User: A proline sits in a helix at this site on 8-oxo-dGTP diphosphatase from Bacillota. How does a nanobody meet it?
Target: MKSPVTTLCYIEQDDKYLMLHRIKKKNDLNEDKWVGIGGHAEEGESPEDCLLREAMEETGLSLTSYQFRGLVTFVSDKWGTEYMCLYTADGFEGEMIDCNEGCLEWIAKSKIPELNLWTGDLIFFRLLEEKVPFFSLKLRYEGDLLAEWQLNGKDMTGTVLSDEKWKEILDSLKQV
Starting nanobody: EVQLVESGGGLVQAGGSLRLSCVASGIDISSNHMAWYRQPPGNERDWVATIYGFILLTADSVKGRFTVSRDNAKNTLYLQMNSLEPEDTATYYCWDRNNNIWGQGTLVTVSS

Predicted complex (target, then binder):
């Protein structure tokens, strides 16, 4: 498989994100992660075409206000490489549908740290909440372990993300 | 057998500091998603802080005052609590998300 372009969208309402809980059979708890809305771009689609189609297909919602926040390069020794176009959406119309492969739930942003996520998602959640300019984020995994990451091409591997370090990072990003 | 044991709680005056420990046995917590929660008297259990790999998170209510850390050599999770306020009075619990195991808690009482 080549390195596909995908979309990933966090739809916002009332200080919550709409998230999909990937539900697996009871005997495989390791696949029990929470993700955003999204999927693979099809032939001839822009990232926005894919974003709107995937939102309709997965949630039944028509997005009316959204923003391209960054490019996330997801690299996995198990799943390969994806170039994920990361969006947030704060406007939509329609009624949500049921999703057969998982549960859609509105999750308070304050509860995000408690969820079973890919570890690197916590990095871009912080960037999204701080409303930083468009960013490029590489997240490379060995299994579930975040083994390497880069922000705007700068290697950040081994950086402890304390409050003090975040302030330094965010200050540098807001000068762009 | 996996077990988490909290310690370090006690009575402290407002403005003071306290360091909680959570010693793990039966597992290596160095790579685990570990958290501190607290339960104020008569209230629900609230999230306080998380450490997962190199990522450190703290709840807004304690940001800048509380720091989570981990000593891998001692297989121990810490919560450093500074500038304590009476509202911080609660039983503090350690949680290992990977194993879904809770400690039995340690009581912190902050007096004015």
């Amino acid at each position: 498989m080549k390195s596909p372009v995908t979309t990933l969208c966090y739809i916002e309402q009332d200080d919550k994100y709409l998230m999909l809980h990937r539900i697996k059979k009871k005997n495989d708890l390791n696949e029990d992660k929470w993700v955003g809305i999204g999927g693979h771009a099809e032939e001839g689609e822009s990232p926005e075409d894919c974003l709107l189609r995937e939102a309709m297909e997965e949630t039944g919602l028509s997005l009316t206000s959204y923003q391209f926040r960054g490019l996330v390069t997801f690299v996995s020794d198990k799943w390969g490489t994806e170039y994920m176009c990361l969006y947030t959406a704060d406007g939509f119309e329609g009624e949500m549908i049921d999703c057969n492969e998982g549960c859609l739930e509105w999750i308070a942003k304050s509860k995000i740290p408690e969820l079973n996520l890919w570890t690197g998602d916590l990095i871009f959640f912080r960037l999204l909440e701080e409303k930083v300019p468009f960013f490029s984020l590489k997240l490379r995994y060995e299994g579930d372990l975040l083994a390497e990451w880069q922000l705007n091409g700068k290697d950040m591997t081994g950086t402890v993300l304390s409050d003090e370090k975040w302030k330094e990072i965010l200050d540098s990003l807001k000068q762009v | 057998e996996v077990q988490l044991v909290e310690s370090g709680g006690g009575l402290v005056q407002a403005g003071g500091s306290l360091r909680l420990s959570c010693v793990a046995s039966g597992i290596d917590i160095s790579s685990n998603h570990m958290a501190w929660y607290r339960q104020p008297p008569g209230n629900e259990r609230d999230w306080v802080a998380t450490i997962y790999g190199f990522i450190l998170l703290t709840a807004d209510s304690v940001k800048g005052r509380f720091t989570v850390s981990r000593d891998n050599a001692k297989n121990t999770l810490y919560l450093q609590m500074n500038s304590l306020e009476p509202e911080d009075t609660a039983t503090y619990y350690c949680w290992d998300r990977n194993n879904n195991i809770w400690g039995q808690g340690t009581l912190v009482t902050v007096s004015s």

Expert: The nanobody's W47 and L57 rest against that proline, P113, while its CDR2 reaches the target loop around L161. All structures and outcomes here are computed, not measured. Numbering is sequential, not an antibody scheme; residues named below 100 are the binder's, and those from 110 up are the target's.

User: Trial 1 swaps F to H at position 54 and L to Y at position 56, both in CDR2. What happens?

Expert: It ranks far lower than the start, with no reliable placement on the target. F54 lies against L146, W149, T159 and L161, and L56 against V160 and S162. More polar rings may suit these largely greasy surfaces poorly.

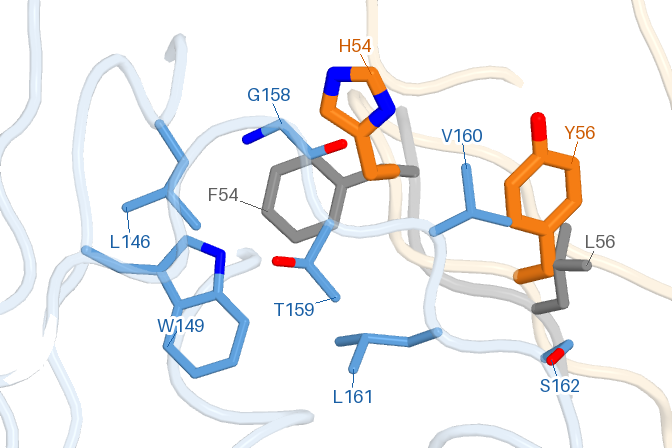
Swaps at 54 and 56 near W149 and L161, with old side chains gray, new ones orange and target residues blue. Throughout, dashed lines are the polar contacts of just the one model drawn; the description keeps to bonds found in a majority of the models.

User: Trial 2 tries Y to F at position 52 and F to N at position 54.

Expert: This is a better predicted binder and becomes the best design so far. F52 gives up tyrosine's hydrogen bond to T119 but adds hydrophobic contact with L122. N54 trades the ring's contacts for V160 and keeps the backbone hydrogen bond to L161, so a ring seems dispensable there.

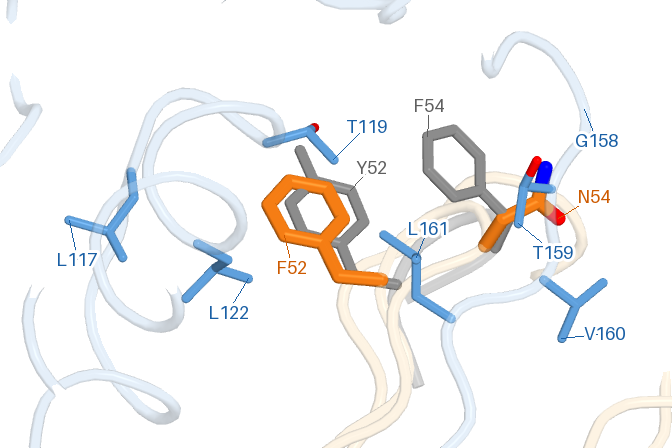
Swaps at 52 and 54 beside T119, L122 and V160.

User: Trial 3 adds N to H at position 32, T to F at position 50 and T to I at position 58.

Expert: It ranks far higher, and all three carry forward. T50 only grazes P113, whereas F50 covers P113 and E114; aromatic faces pair well with proline. Framework D46 gains a salt bridge to K111, and W47 a hydrogen bond to S110's backbone, though H33 and R97 lose backbone bonds. H32 and I58 make no lasting contact, so F50 is the likeliest contributor, but it isn't isolated.

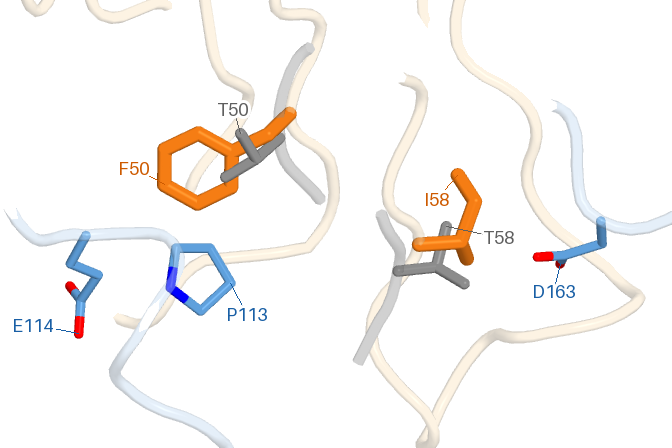
Swaps at 50 and 58 with P113, E114 and D163.

User: Trial 4 has F to W at position 50 and F to Y at position 52.

Expert: The pair is predicted to destabilize the complex relative to the best design so far. W50 touches the same residues as F50, but Y52 loses L122, perhaps because its hydroxyl suits that leucine poorly.

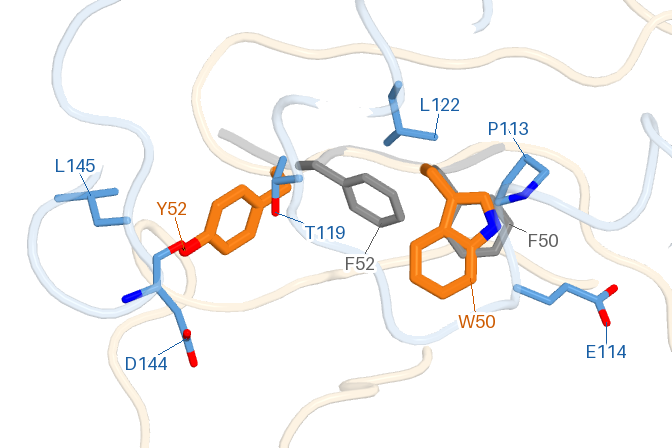
Swaps at 50 and 52 near P113, T119 and L122.

User: And trial 5, F to Y at position 50 with F to M at position 52?

Expert: It is a much poorer predicted binder. Y50 loses E114, M52 loses T119, and framework Y37 no longer hydrogen-bonds to E114. Even similar side chains appear to loosen this fit.

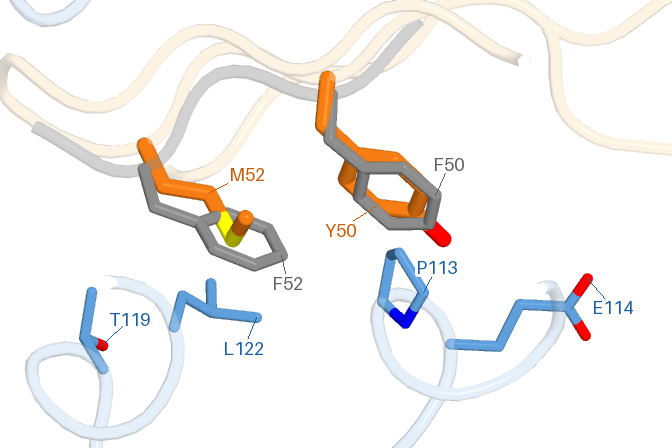
Swaps at 50 and 52 facing P113, E114, T119 and L122.

User: Trial 6 combines N to D at position 54, L to Y at position 56 and L to T at position 57.

Expert: It ranks far lower, without a dependable pose. D54 would bring charge beside V160, and T57 would offer less hydrophobic surface to P113 and L122. Y56 also features in trial 1, making it another suspect.

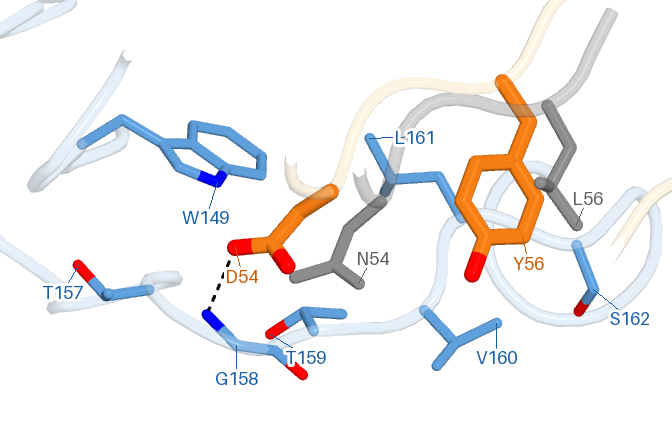
Swaps at 54 and 56 along T159 to S162.

User: Trial 7 takes H to L at position 33, N to G at position 54 and R to Y at position 97.

Expert: A far poorer predicted binder results, and its placement is uncertain. The swaps remove side chains that hydrogen-bond to T119 from CDR1 and to L115's backbone from CDR3, and glycine may make CDR2 floppier.

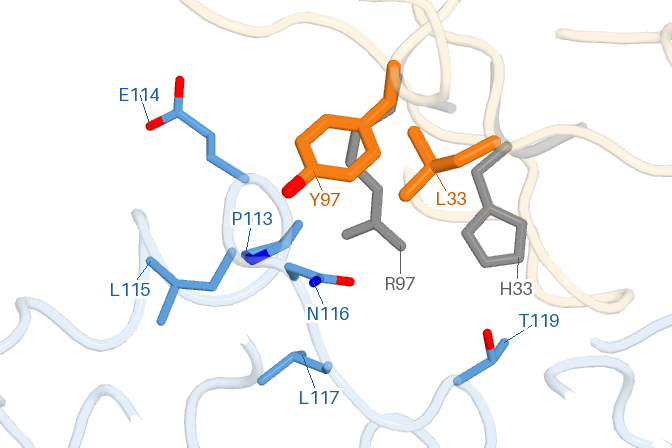
Swaps at 33 and 97, overlaid on the earlier pose near L115 and T119.

User: What about trial 8, F to T at position 50 and R to L at position 97?

Expert: These are predicted to destabilize the complex greatly, and no convincing pose emerges. Threonine takes the ring off P113, while leucine's side chain cannot replace arginine's hydrogen bond.

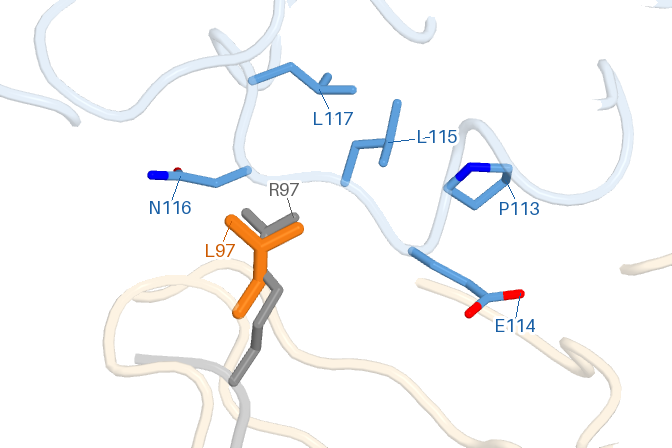
The swap at 97 beside P113 to L117.

User: Trial 9 makes F to T at position 50, F to N at position 52 and N to V at position 54.

Expert: It ranks far lower and has no trustworthy pose. Small polar residues replace the rings covering P113, T119 and L122, which probably costs hydrophobic burial. V54's share is unclear.

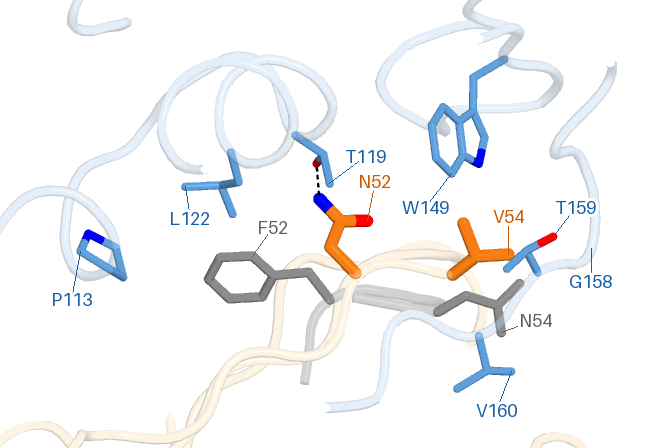
Swaps at 52 and 54 near T119, L122 and V160.

User: Trial 10 uses N to R at position 54 and L to F at position 56.

Expert: The variant is a much poorer predicted binder. R54 gains a hydrogen bond to G158's backbone but leaves V160; F56 loses S162, and I55 comes off T119 and L122. New backbone bonds, including R97's, apparently don't repay the lost packing.

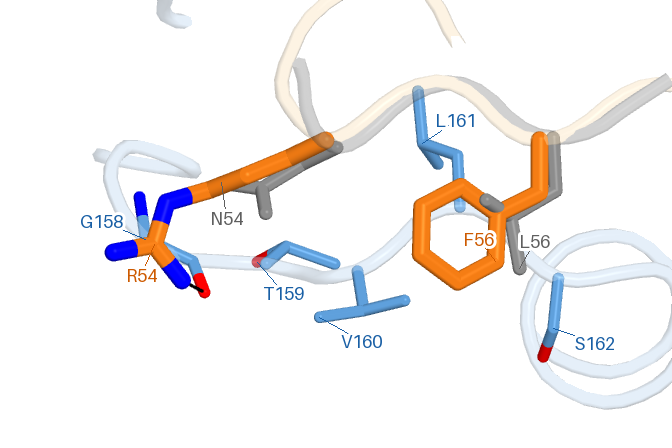
Swaps at 54 and 56 along G158 to S162.

User: Trial 11 is I to T at position 55 plus L to A at position 56.

Expert: It ranks far below the best design so far, with its pose in doubt. I55 sits against T119, L122 and I123, and L56 against V160 and S162. Shrinking both plausibly leaves gaps against helix and loop.

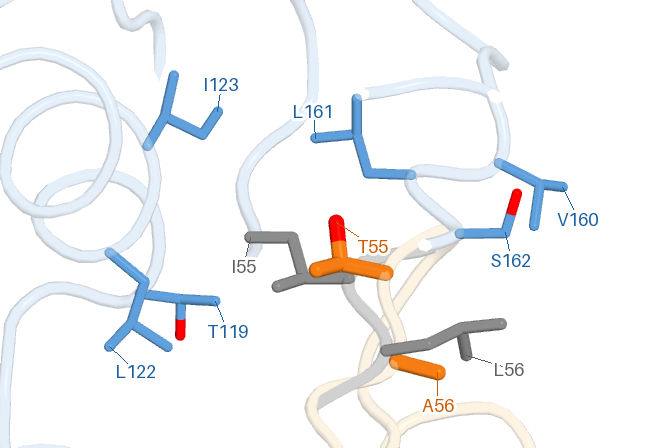
Swaps at 55 and 56, overlaid on the earlier pose by I123 and V160.

User: Trial 12 pairs F to W at position 50 with L to N at position 57.

Expert: The swaps are predicted to destabilize the complex severely, leaving no credible pose. W50 keeps its contacts in trial 4, so suspicion falls on N57, a polar amide where leucine spans P113 and L122.

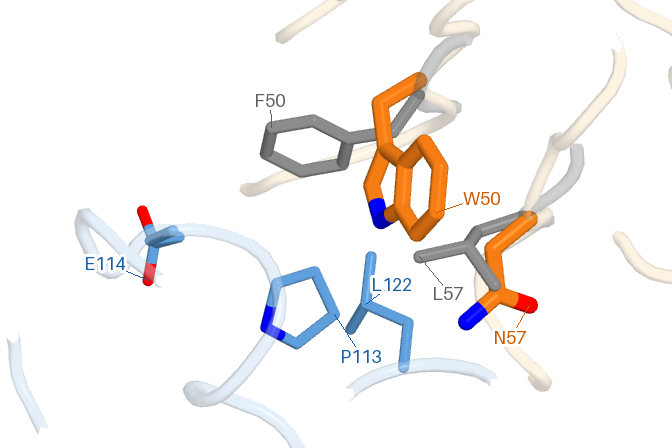
Swaps at 50 and 57, overlaid on the earlier pose by P113 and L122.

User: Trial 13 brings F to L at position 52 and N to H at position 99.

Expert: It ranks higher and is now the best design so far. L52 only brushes T119 and L122, and H99 in CDR3, like N99, makes no stable contact, so their own contacts don't explain it. H33 now packs against T119 and R97 bonds to P113's backbone, perhaps because leucine leaves more room.

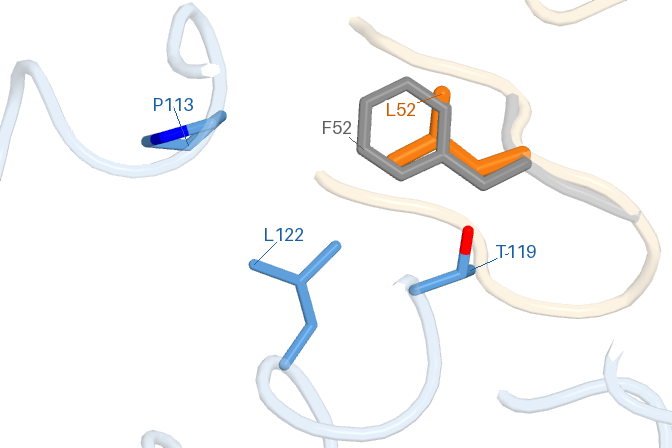
The swap at 52 near P113, T119 and L122.

User: Trial 14 tests H to N at position 33 and F to N at position 50.

Expert: This is a far poorer predicted binder. N33 leaves T119, and N50 replaces ring packing with a hydrogen bond to P113's backbone. The D46 salt bridge and W47's bond to S110 vanish, suggesting that F50 helps seat the framework.

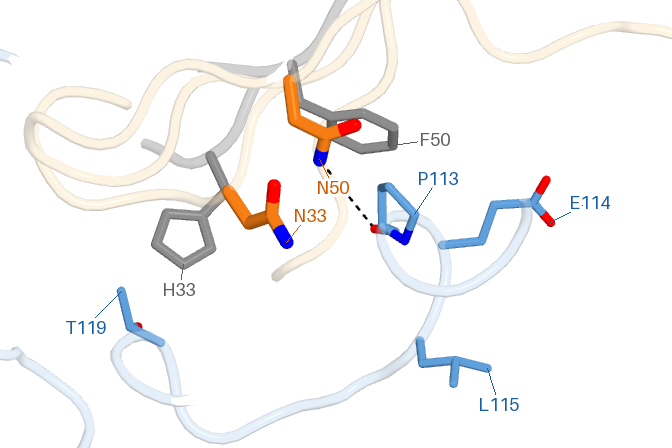
Swaps at 33 and 50 around P113, E114 and T119.

User: In trial 15, it's N to L at position 54 and I to Y at position 55.

Expert: The design ranks much lower. L54 shifts from V160 toward G158, Y55 trades T119 and L122 for L161, and L56 loses its packing on L161. Tyrosine may be too bulky for isoleucine's niche.

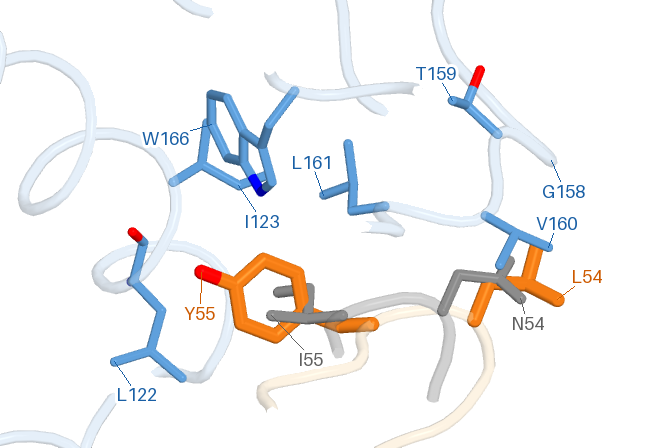
Swaps at 54 and 55 near L122, I123 and L161.

User: Trial 16 swaps L to S at position 56 and R to Y at position 97.

Expert: Together they are predicted to destabilize the complex sharply, and the pose is unresolved. Serine is probably too small to cover V160, L161 and S162, and tyrosine may not reproduce arginine's bond to P113's backbone.

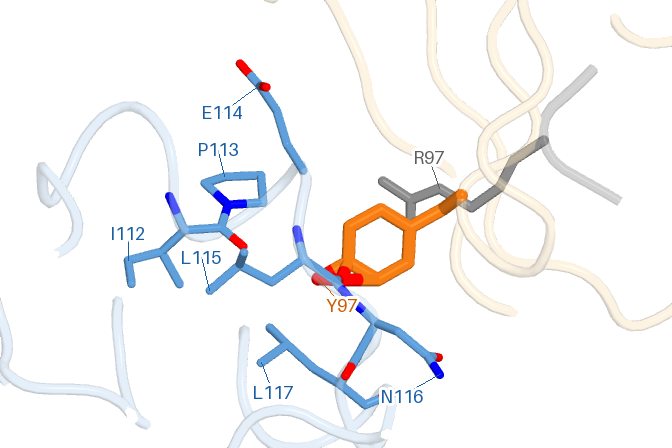
The swap at 97 beside I112 to L117.

User: Trial 17 has N to V at position 54, I to V at position 55 and R to Q at position 97.

Expert: It is a much poorer predicted binder. V54 loses V160, the shorter V55 keeps L122 but drops T119 and I123, and Q97 bonds to E114's backbone instead of P113's. Thinner packing is a plausible cause.

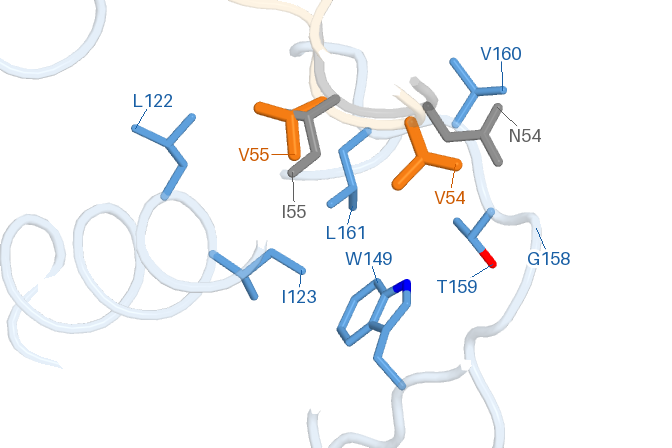
Swaps at 54 and 55 near L122, I123 and V160.

User: Trial 18 makes L to K at position 56 and I to F at position 58.

Expert: It ranks far lower. K56 hardly reaches V160 and L161 and loses the backbone bond to L161; I55 loses L122, and R97 its bond to P113. F58, like I58, only skims D163, so charge at 56 is the likelier problem.

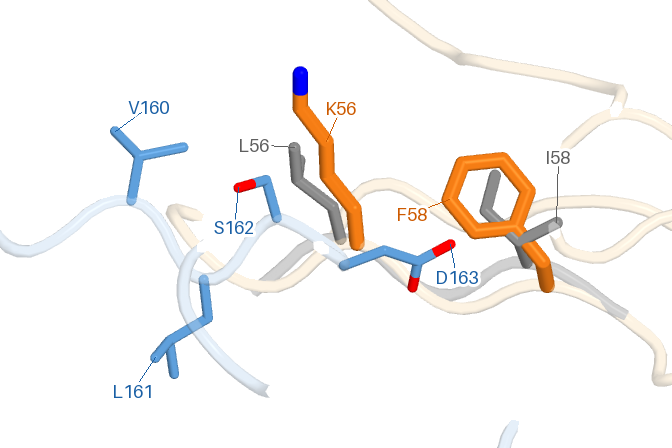
Swaps at 56 and 58 along V160 to D163.

User: Which design comes out on top?

Expert: Trial 13's is a far better predicted binder than the start, with a confidently modelled interface. It carries H32, F50, L52, N54, I58 and H99.
Final sequence: EVQLVESGGGLVQAGGSLRLSCVASGIDISSHHMAWYRQPPGNERDWVAFILGNILLIADSVKGRFTVSRDNAKNTLYLQMNSLEPEDTATYYCWDRNHNIWGQGTLVTVSS

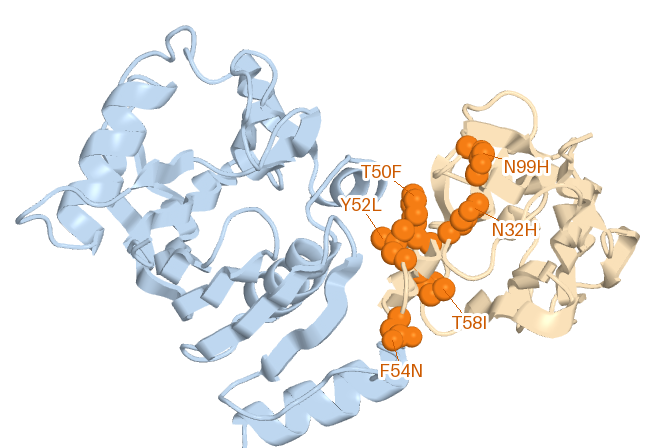
The final complex, target pale blue and binder pale orange, with changed side chains as orange spheres.

User: What does this target want from a binder?

Expert: The predictions favor hydrophobic cover for P113 and the L122 helix: phenylalanine at 50, isoleucine at 55, leucine at 57 and a modest nonpolar residue at 52. Along the loop, they favor N54 and L56, which touch V160 and pair backbones with L161. H33 against T119 and R97 bonding to P113's backbone complete the patch, supported by the unvaried Y37, D46 and W47.

They disfavor polar replacements at 50 and 57, resizing 55, replacing L56 or R97, and trading packing for a stray hydrogen bond. Since every trial combines swaps, each preference remains an inference.